# Fitting a minibinder to a CopY family regulator

The starting design is a helical, 90-residue minibinder that lays its second, third and fourth helices against a bacterial CopY family transcriptional regulator.

Target: MKSHFHSIAQLTRRERQIMDVLFQRGEASVAEVIEHLPDPPGYSAVRALLRLMEQKGYVTHHEQGAKYIYRPAIAPESARKSAVVRLLETFFHGSAEHAVAALLDHSAAELSDEQAARLVALIEQHRQGGSGS

Starting binder: MKELKEKAREFLKKQKELTKLEKKNLMKAVNLIAEYLETRDKKIKSKAVEFIVAYINFMGDEEQDVFLGLLAIIIKFMMKERKKKRKKNQ

Predicted complex (target, then binder):
Amino acid sequence: MKSHFHSIAQLTRRERQIMDVLFQRGEASVAEVIEHLPDPPGYSAVRALLRLMEQKGYVTHHEQGAKYIYRPAIAPESARKSAVVRLLETFFHGSAEHAVAALLDHSAAELSDEQAARLVALIEQHRQGGSGS
Amino acid sequence: MKELKEKAREFLKKQKELTKLEKKNLMKAVNLIAEYLETRDKKIKSKAVEFIVAYINFMGDEEQDVFLGLLAIIIKFMMKERKKKRKKNQ
């Protein structure tokens, strides 16, 4: 069911640009998104895109006075799992959230030096494989 | 931390296929990680995990490849820092 839509690769160029602004700022109003978009469309077009992106599960909002403040949603079930997520989940045998937390605590003994070296090797192999076809 | 940030910035400079915003978001991940490694503040860790997990699910294909390269740089840096810590403790 999730595979029939709902991957990040299917976001339009404008939707990706909006997500990039939201990730950079953490959160933003419609006006703030427009301020940071290249070649922005009109205000009502950006507002409509944000409402649609919220319906798709890519963003959420809260209200600040009369304004909606948007932020990225965490990994909705409908989103395509990226190659990064798949690699991390495979290596760590768990969620991407657990995997990222484990990487950050590497010096706290979550990964041995040997495991860290293997992860680096897997990363390097994965990056080379992307160019081979 | 200055070394990690410099290596990441130089690596990102070479990525001509990425937009300025994409490079800035990838560098935001590096900065959050560096801040956590310096402070060991659990709030910074939570912000880093939240940002990275959400962002890796929205990356385009070119960004994914570049982020994997950044992860390798980060992991190598962390391994190097562990070796320094062991030397100091002797």

The binder's second and third helices cover the target around Phe23 and from Val100 to Asp105. Its fourth helix passes target Val84 and follows the stretch from Asp113 to Arg127. All structures and outcomes here are computed predictions, not assay results.

Each trial mutates the reference, meaning the best design so far, and only improvements carry forward.

## Trial 1

If we make Asn25Ser/Val53Ile/Ala72His, do we lose affinity? Yes, predicted affinity falls. Binder Asn25 hydrogen-bonds to the target backbone at Asp20 and Gln24, which serine seems too short to reach. The binder's Ile53 adds packing against target Ala96 and its His72 bonds to target Glu124, apparently without compensating.

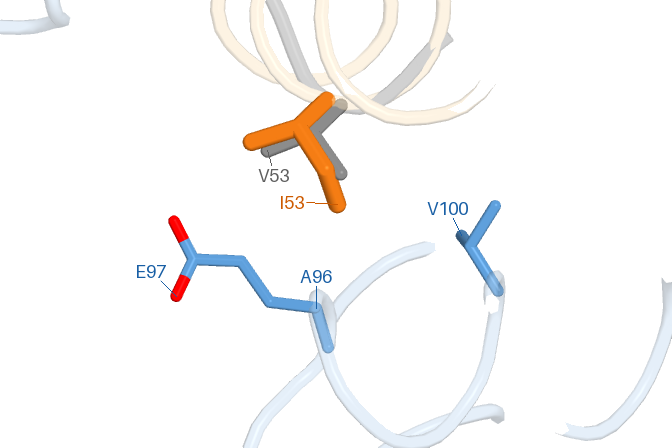
Val53Ile beside target Ala96, Glu97 and Val100, with the old side chain gray, the new orange and the target blue. Dashes in these pictures mark polar contacts in a single prediction; only those that persist from model to model count as bonds in the text.

## Trial 2

True or false: Ile52Asp/Glu63Asp/Leu71Phe/Arg86Glu strengthens binding. False; predicted binding gets far weaker, and no reliable bound arrangement emerges. Plausibly, Ile52Asp puts a charge against the target's hydrophobic Val100, while Arg86Glu turns a salt bridge with target Asp113 into repulsion.

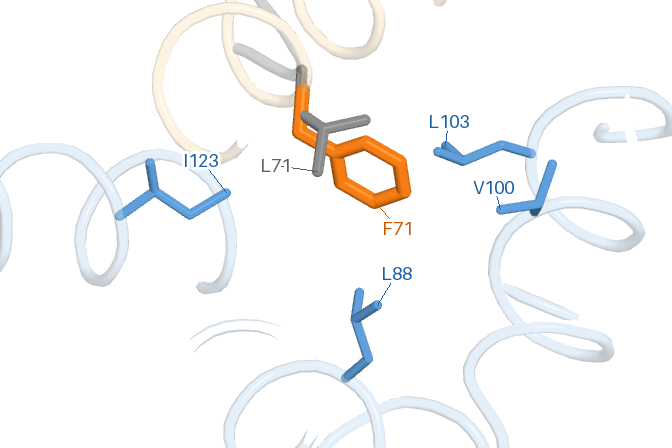
Leu71Phe among target Leu88, Leu103 and Ile123.

## Trial 3

Is Leu21Met/Arg40Leu/Leu71Arg likely to reinforce the interaction? No, it is predicted to undermine it badly, leaving the binder's placement uncertain. Leucine's side chain cannot reproduce binder Arg40's hydrogen bond to target Ser107, and Leu71Arg may bury a charge among hydrophobic residues.

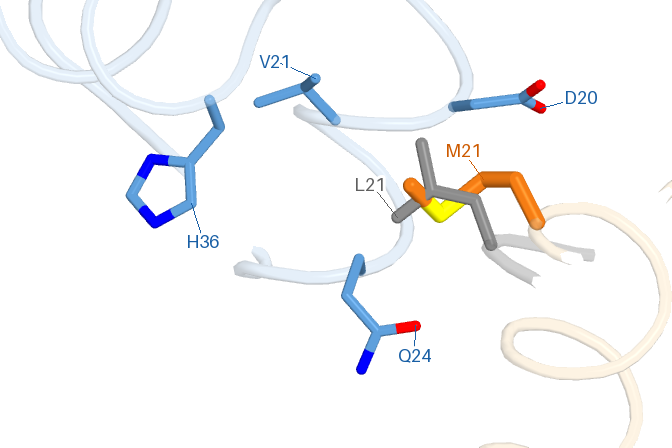
Leu21Met near target Asp20, Val21 and Gln24.

## Trial 4

Does Thr19Ser/Glu50Lys/Val53Thr/Gln64Leu make this a weaker binder? Yes, it is modelled as weaker. Without an amide, binder Leu64 still touches target Val84 but loses the hydrogen bond to the neighbouring Ala83 backbone. Glu50Lys also gives up contact with target Ile74, so either loss could matter.

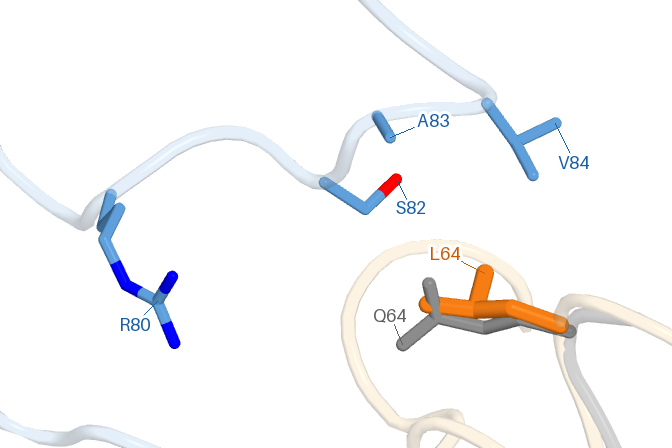
Gln64Leu beside target Ser82, Ala83 and Val84.

## Trial 5

Does the Tyr36Ile/Asp61Glu/Gly69Asn/Arg82Met variant lose affinity? Yes, the predicted loss is large, with no trustworthy complex to inspect. In the reference, binder Tyr36 hydrogen-bonds to target Asp105, and binder Arg82 engages target His106, Leu111 and Asp113. Nonpolar replacements presumably forfeit these polar links.

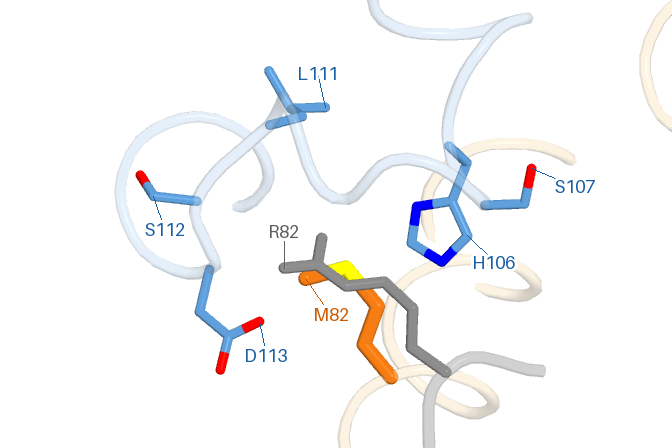
Arg82Met near target His106, Leu111 and Asp113.

## Trial 6

If we make Glu50Leu/Ile52Lys/Arg82Thr/Arg86His, do we lose affinity? Yes, computed affinity falls sharply, and how the binder would sit is unclear. Possible causes are another charge facing target Val100 and the removal of the arginines that pair with target Asp113.

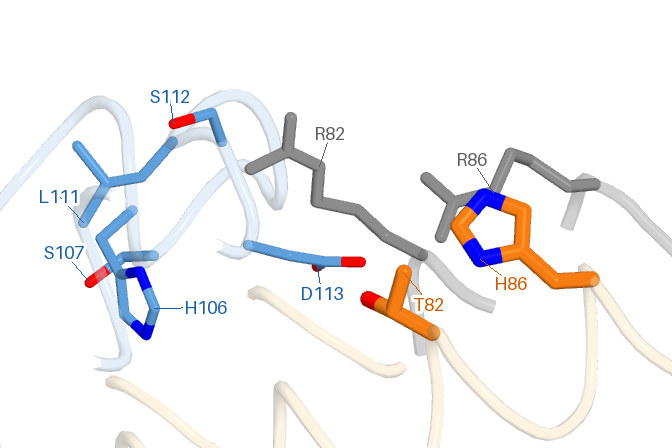
Arg82Thr/Arg86His near target His106 and Asp113.

## Trial 7

True or false: Asn57His/Gly60Thr/Lys85Arg strengthens binding. True, predicted binding improves, and this becomes the reference. Binder His57 now rests against target Ala75, and binder Thr60 against target Arg16, where their predecessors only grazed the surface. The larger residues probably fill spare room, while binder Arg85 makes no lasting contact.

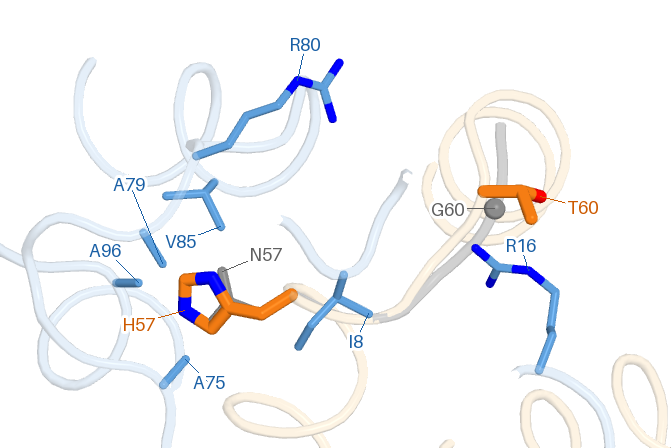
Asn57His/Gly60Thr near target Arg16, Ala75 and Arg80.

## Trial 8

Is Asn25Leu/Lys45Asn/Leu68Ile likely to reinforce the interaction? No, it is expected to weaken it greatly, and no dependable pose is found. The mutations probably cost binder Asn25's hydrogen bonds and binder Lys45's salt bridge with target Asp105. Leu68Ile may also fit poorly between target Val84 and Ile123.

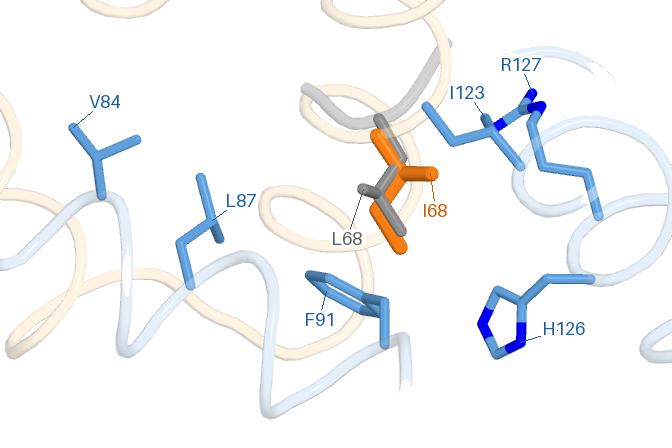
Leu68Ile among target Val84, Ile123, His126 and Arg127.

## Trial 9

Does Gln64Phe/Met79Ile make this a weaker binder? Yes, much weaker in the prediction. Binder Phe64 meets target Val85 but lacks the bond to the target's Ala83 backbone. Binder Ile56, Phe67 and Leu68 all shed packing, suggesting that the ring disturbs the patch. Binder Ile79 keeps methionine's partners and adds target Asp113.

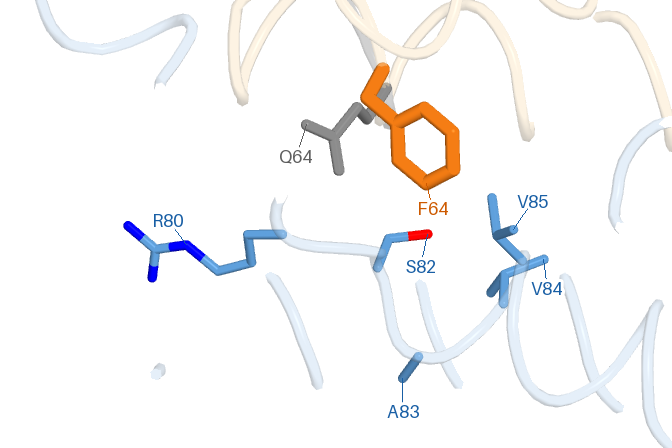
Gln64Phe beside target Ala83, Val84 and Val85.

## Trial 10

Does the Ile56Gly/Gln64Leu/Ala72Gly/Arg86His variant lose affinity? Yes, predicted affinity drops steeply. Despite new packing elsewhere, binder position 56 lets go of target Val85, position 64 loses its hydrogen bond, and position 86 its salt bridge. The glycines may also destabilize their helices.

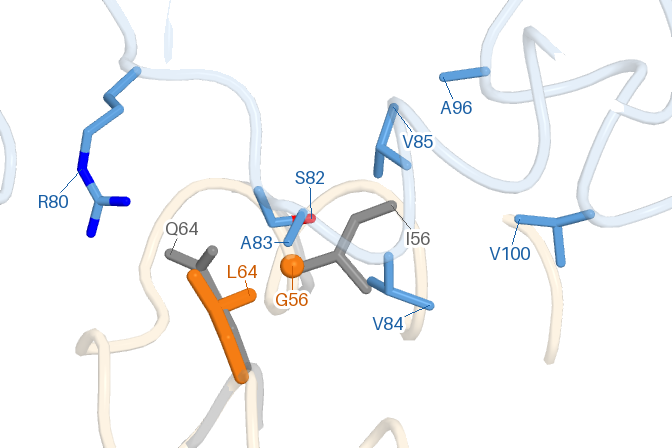
Ile56Gly/Gln64Leu near target Ser82, Ala83 and Val85.

## Trial 11

If we make Ala54Trp/Tyr55Ile/Asp65Gln/Arg86His, do we lose affinity? Yes, modelled affinity falls. Binder Trp54 extends to target Pro72 and Ile74, but Asp65Gln and Arg86His remove salt bridges to target Arg127 and Asp113. Those losses may outweigh both the added packing and new bridges to target Arg16.

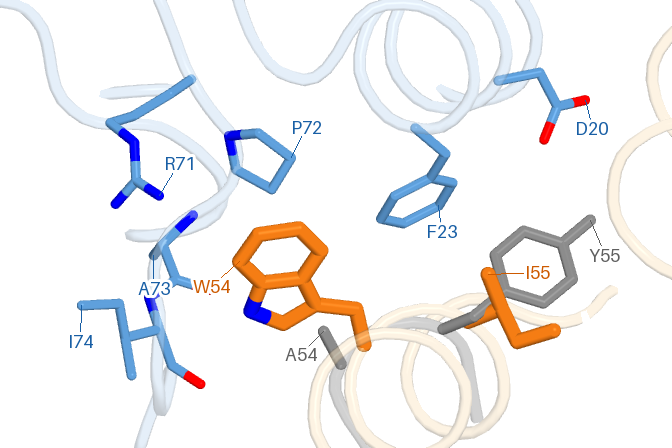
Ala54Trp/Tyr55Ile near target Phe23, Pro72 and Ile74.

## Trial 12

True or false: Leu21Trp/Tyr36Glu/Phe58Val strengthens binding. False; computed binding gets weaker. Binder Phe58 spans target Ile8, Leu11, Met19 and Phe23, whereas valine misses Ile8 and Met19, though it touches target Tyr58. Tyr36Glu loses the bond to target Asp105 and may repel that acid.

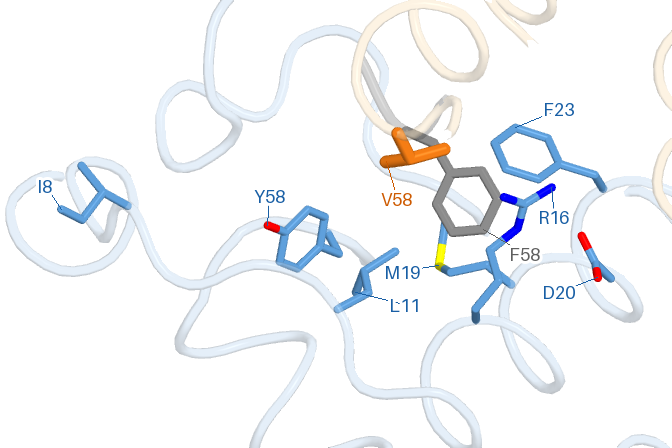
Phe58Val among target Ile8, Leu11, Met19 and Phe23.

## Trial 13

Is Glu22Tyr/Lys28Gln/Ile75Gly/Met79Ile likely to reinforce the interaction? No, it is predicted to undermine it severely. Binder Ile75 nestles among target Leu103, Ala116, Leu119 and Val120, and glycine vacates that hydrophobic site, a likely major cost. Lys28Gln also loses bonds to the target backbone, and Met79Ile releases target Ala117.

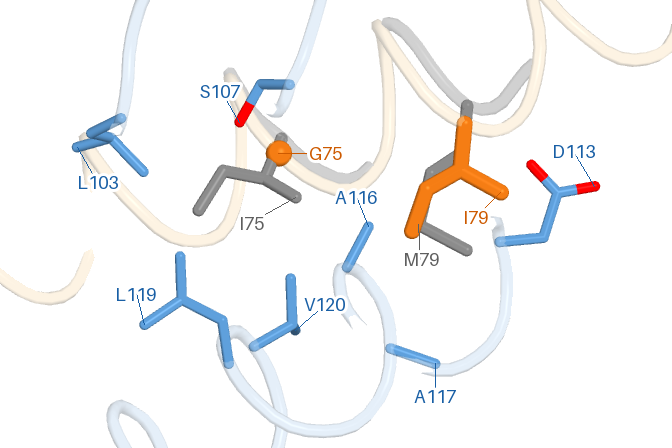
Ile75Gly/Met79Ile near target Leu103, Ala116 and Val120.

## Trial 14

Does Lys24Ala/Ala54Leu make this a weaker binder? No, it is predicted to be stronger, and both mutations carry forward. Binder Leu54 keeps target Phe23 and adds Pro72, Ala73 and Ile74. This wider hydrophobic contact is the likelier cause, since binder position 24 only skims the target before and after.

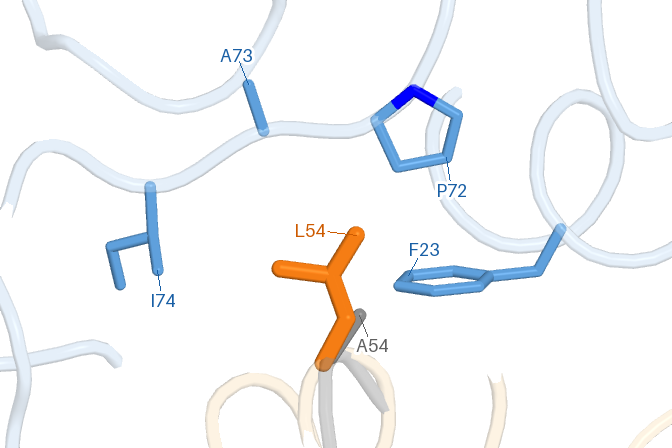
Ala54Leu beside target Phe23, Pro72, Ala73 and Ile74.

## Trial 15

Does the Ile33Val/Ala48Thr/Ile56Gln/Ala72Thr variant lose affinity? No, it gains predicted affinity and becomes the reference. Binder Gln56 stays against target Val85 while hydrogen-bonding to the side chain and backbone of target Ser82, so an amide seems to suit this loop. Binder Thr48 joins Val33 against target Leu104 and may share the credit.

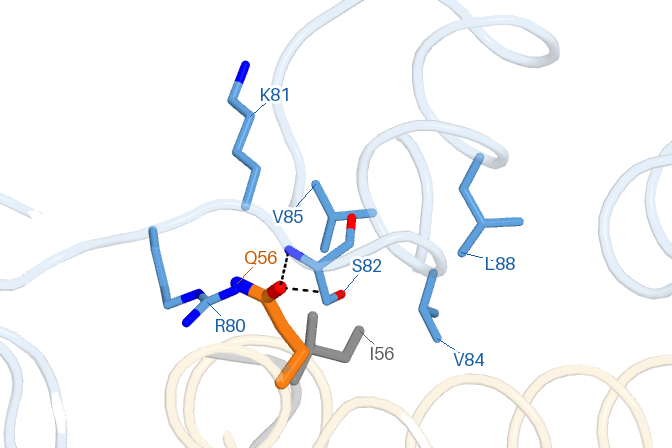
Ile56Gln beside target Ser82 and Val85.

## Trial 16

If we make Tyr36Phe/Val49Thr/Leu68Tyr, do we lose affinity? Yes, expected affinity falls. Lacking a hydroxyl, binder Phe36 cannot bond to target Asp105, and binder Thr49 loses target Ala101. Binder Tyr68 gains bonds to the target backbone, but its bulk may shift the helix: binder Asp65 loses its salt bridge, and binder Arg82 leaves target His106.

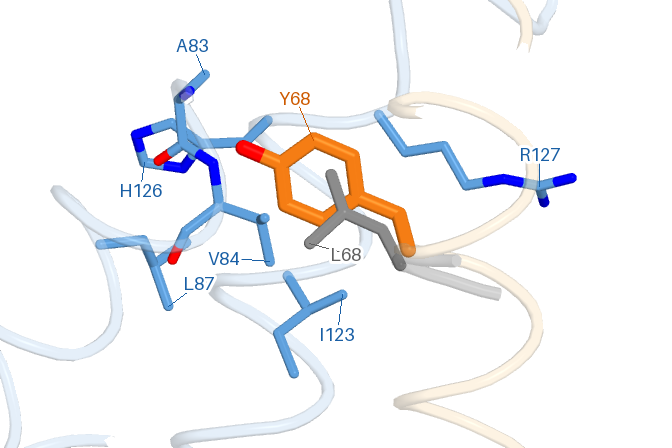
Leu68Tyr among target Ala83, Val84 and Arg127.

## Trial 17

True or false: Lys28Leu/Val53Tyr/Gln56Thr/Arg82Glu strengthens binding. False; predicted binding gets far weaker. Lys28Leu drops hydrogen bonds to target Phe23 and Gln24, and Arg82Glu those to target His106 and Leu111. Binder Tyr53 loses target Val100, and binder Thr56 engages target Ser82 less fully, so the damage is probably shared.

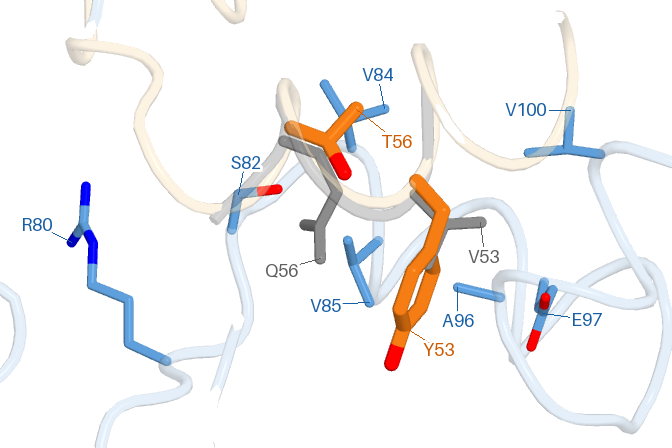
Val53Tyr/Gln56Thr near target Ser82, Val85 and Val100.

## Trial 18

Is Asn25Phe/Met79Ile likely to reinforce the interaction? No, the modelled interaction is much weaker. Binder Phe25 lies against the target without asparagine's hydrogen bonds, and binder Lys28 loses its bond to target Gln24. Met79Ile again releases target Ala117. It accompanies a large drop whenever it appears, but is never tested alone.

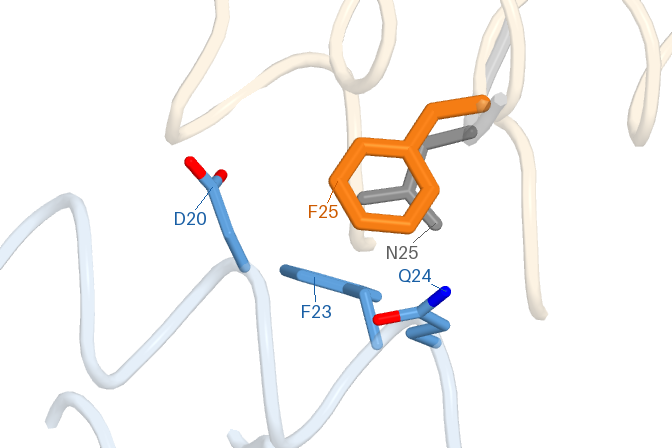
Asn25Phe beside target Asp20, Phe23 and Gln24.

## What this target wants

The best design comes from trial 15 and is predicted to bind far better than the start. It carries Lys24Ala/Ile33Val/Ala48Thr/Ala54Leu/Ile56Gln/Asn57His/Gly60Thr/Ala72Thr/Lys85Arg.

Final binder: MKELKEKAREFLKKQKELTKLEKANLMKAVNLVAEYLETRDKKIKSKTVEFIVLYQHFMTDEEQDVFLGLLTIIIKFMMKERKKRRKKNQ

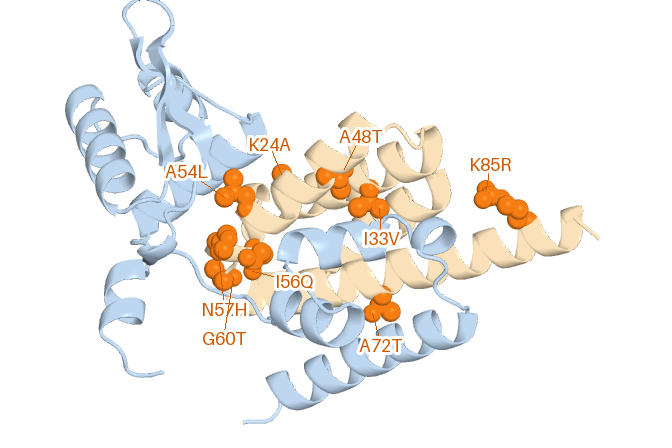
The final complex, with the target pale blue, the binder pale orange and the changed side chains as orange spheres.

Because mutations come in groups, preferences at single positions are inferences. The predictions favor hydrophobic binder residues on the target's nonpolar patches: Leu54 and Phe58 around target Phe23, Ile52 and Val53 on target Val100, and Leu68, Ile75 and Met79 along the target's last helix. Modest added bulk at binder positions 48, 57 and 60 also appears welcome.

They also favor polar side chains that reach the target backbone, namely binder Asn25, Lys28, Gln56, Gln64 and Arg82. Target charges seem to want partners too: binder Tyr36 and Lys45 for target Asp105, binder Asp65 for target Arg127, and binder Arg86 for target Asp113.

In the binder, the predictions argue against a charge at 52, shrinking 58 or 75, isoleucine at 79, replacing the arginines at 82 and 86, and trading the amides at 25 and 64 for hydrophobic side chains.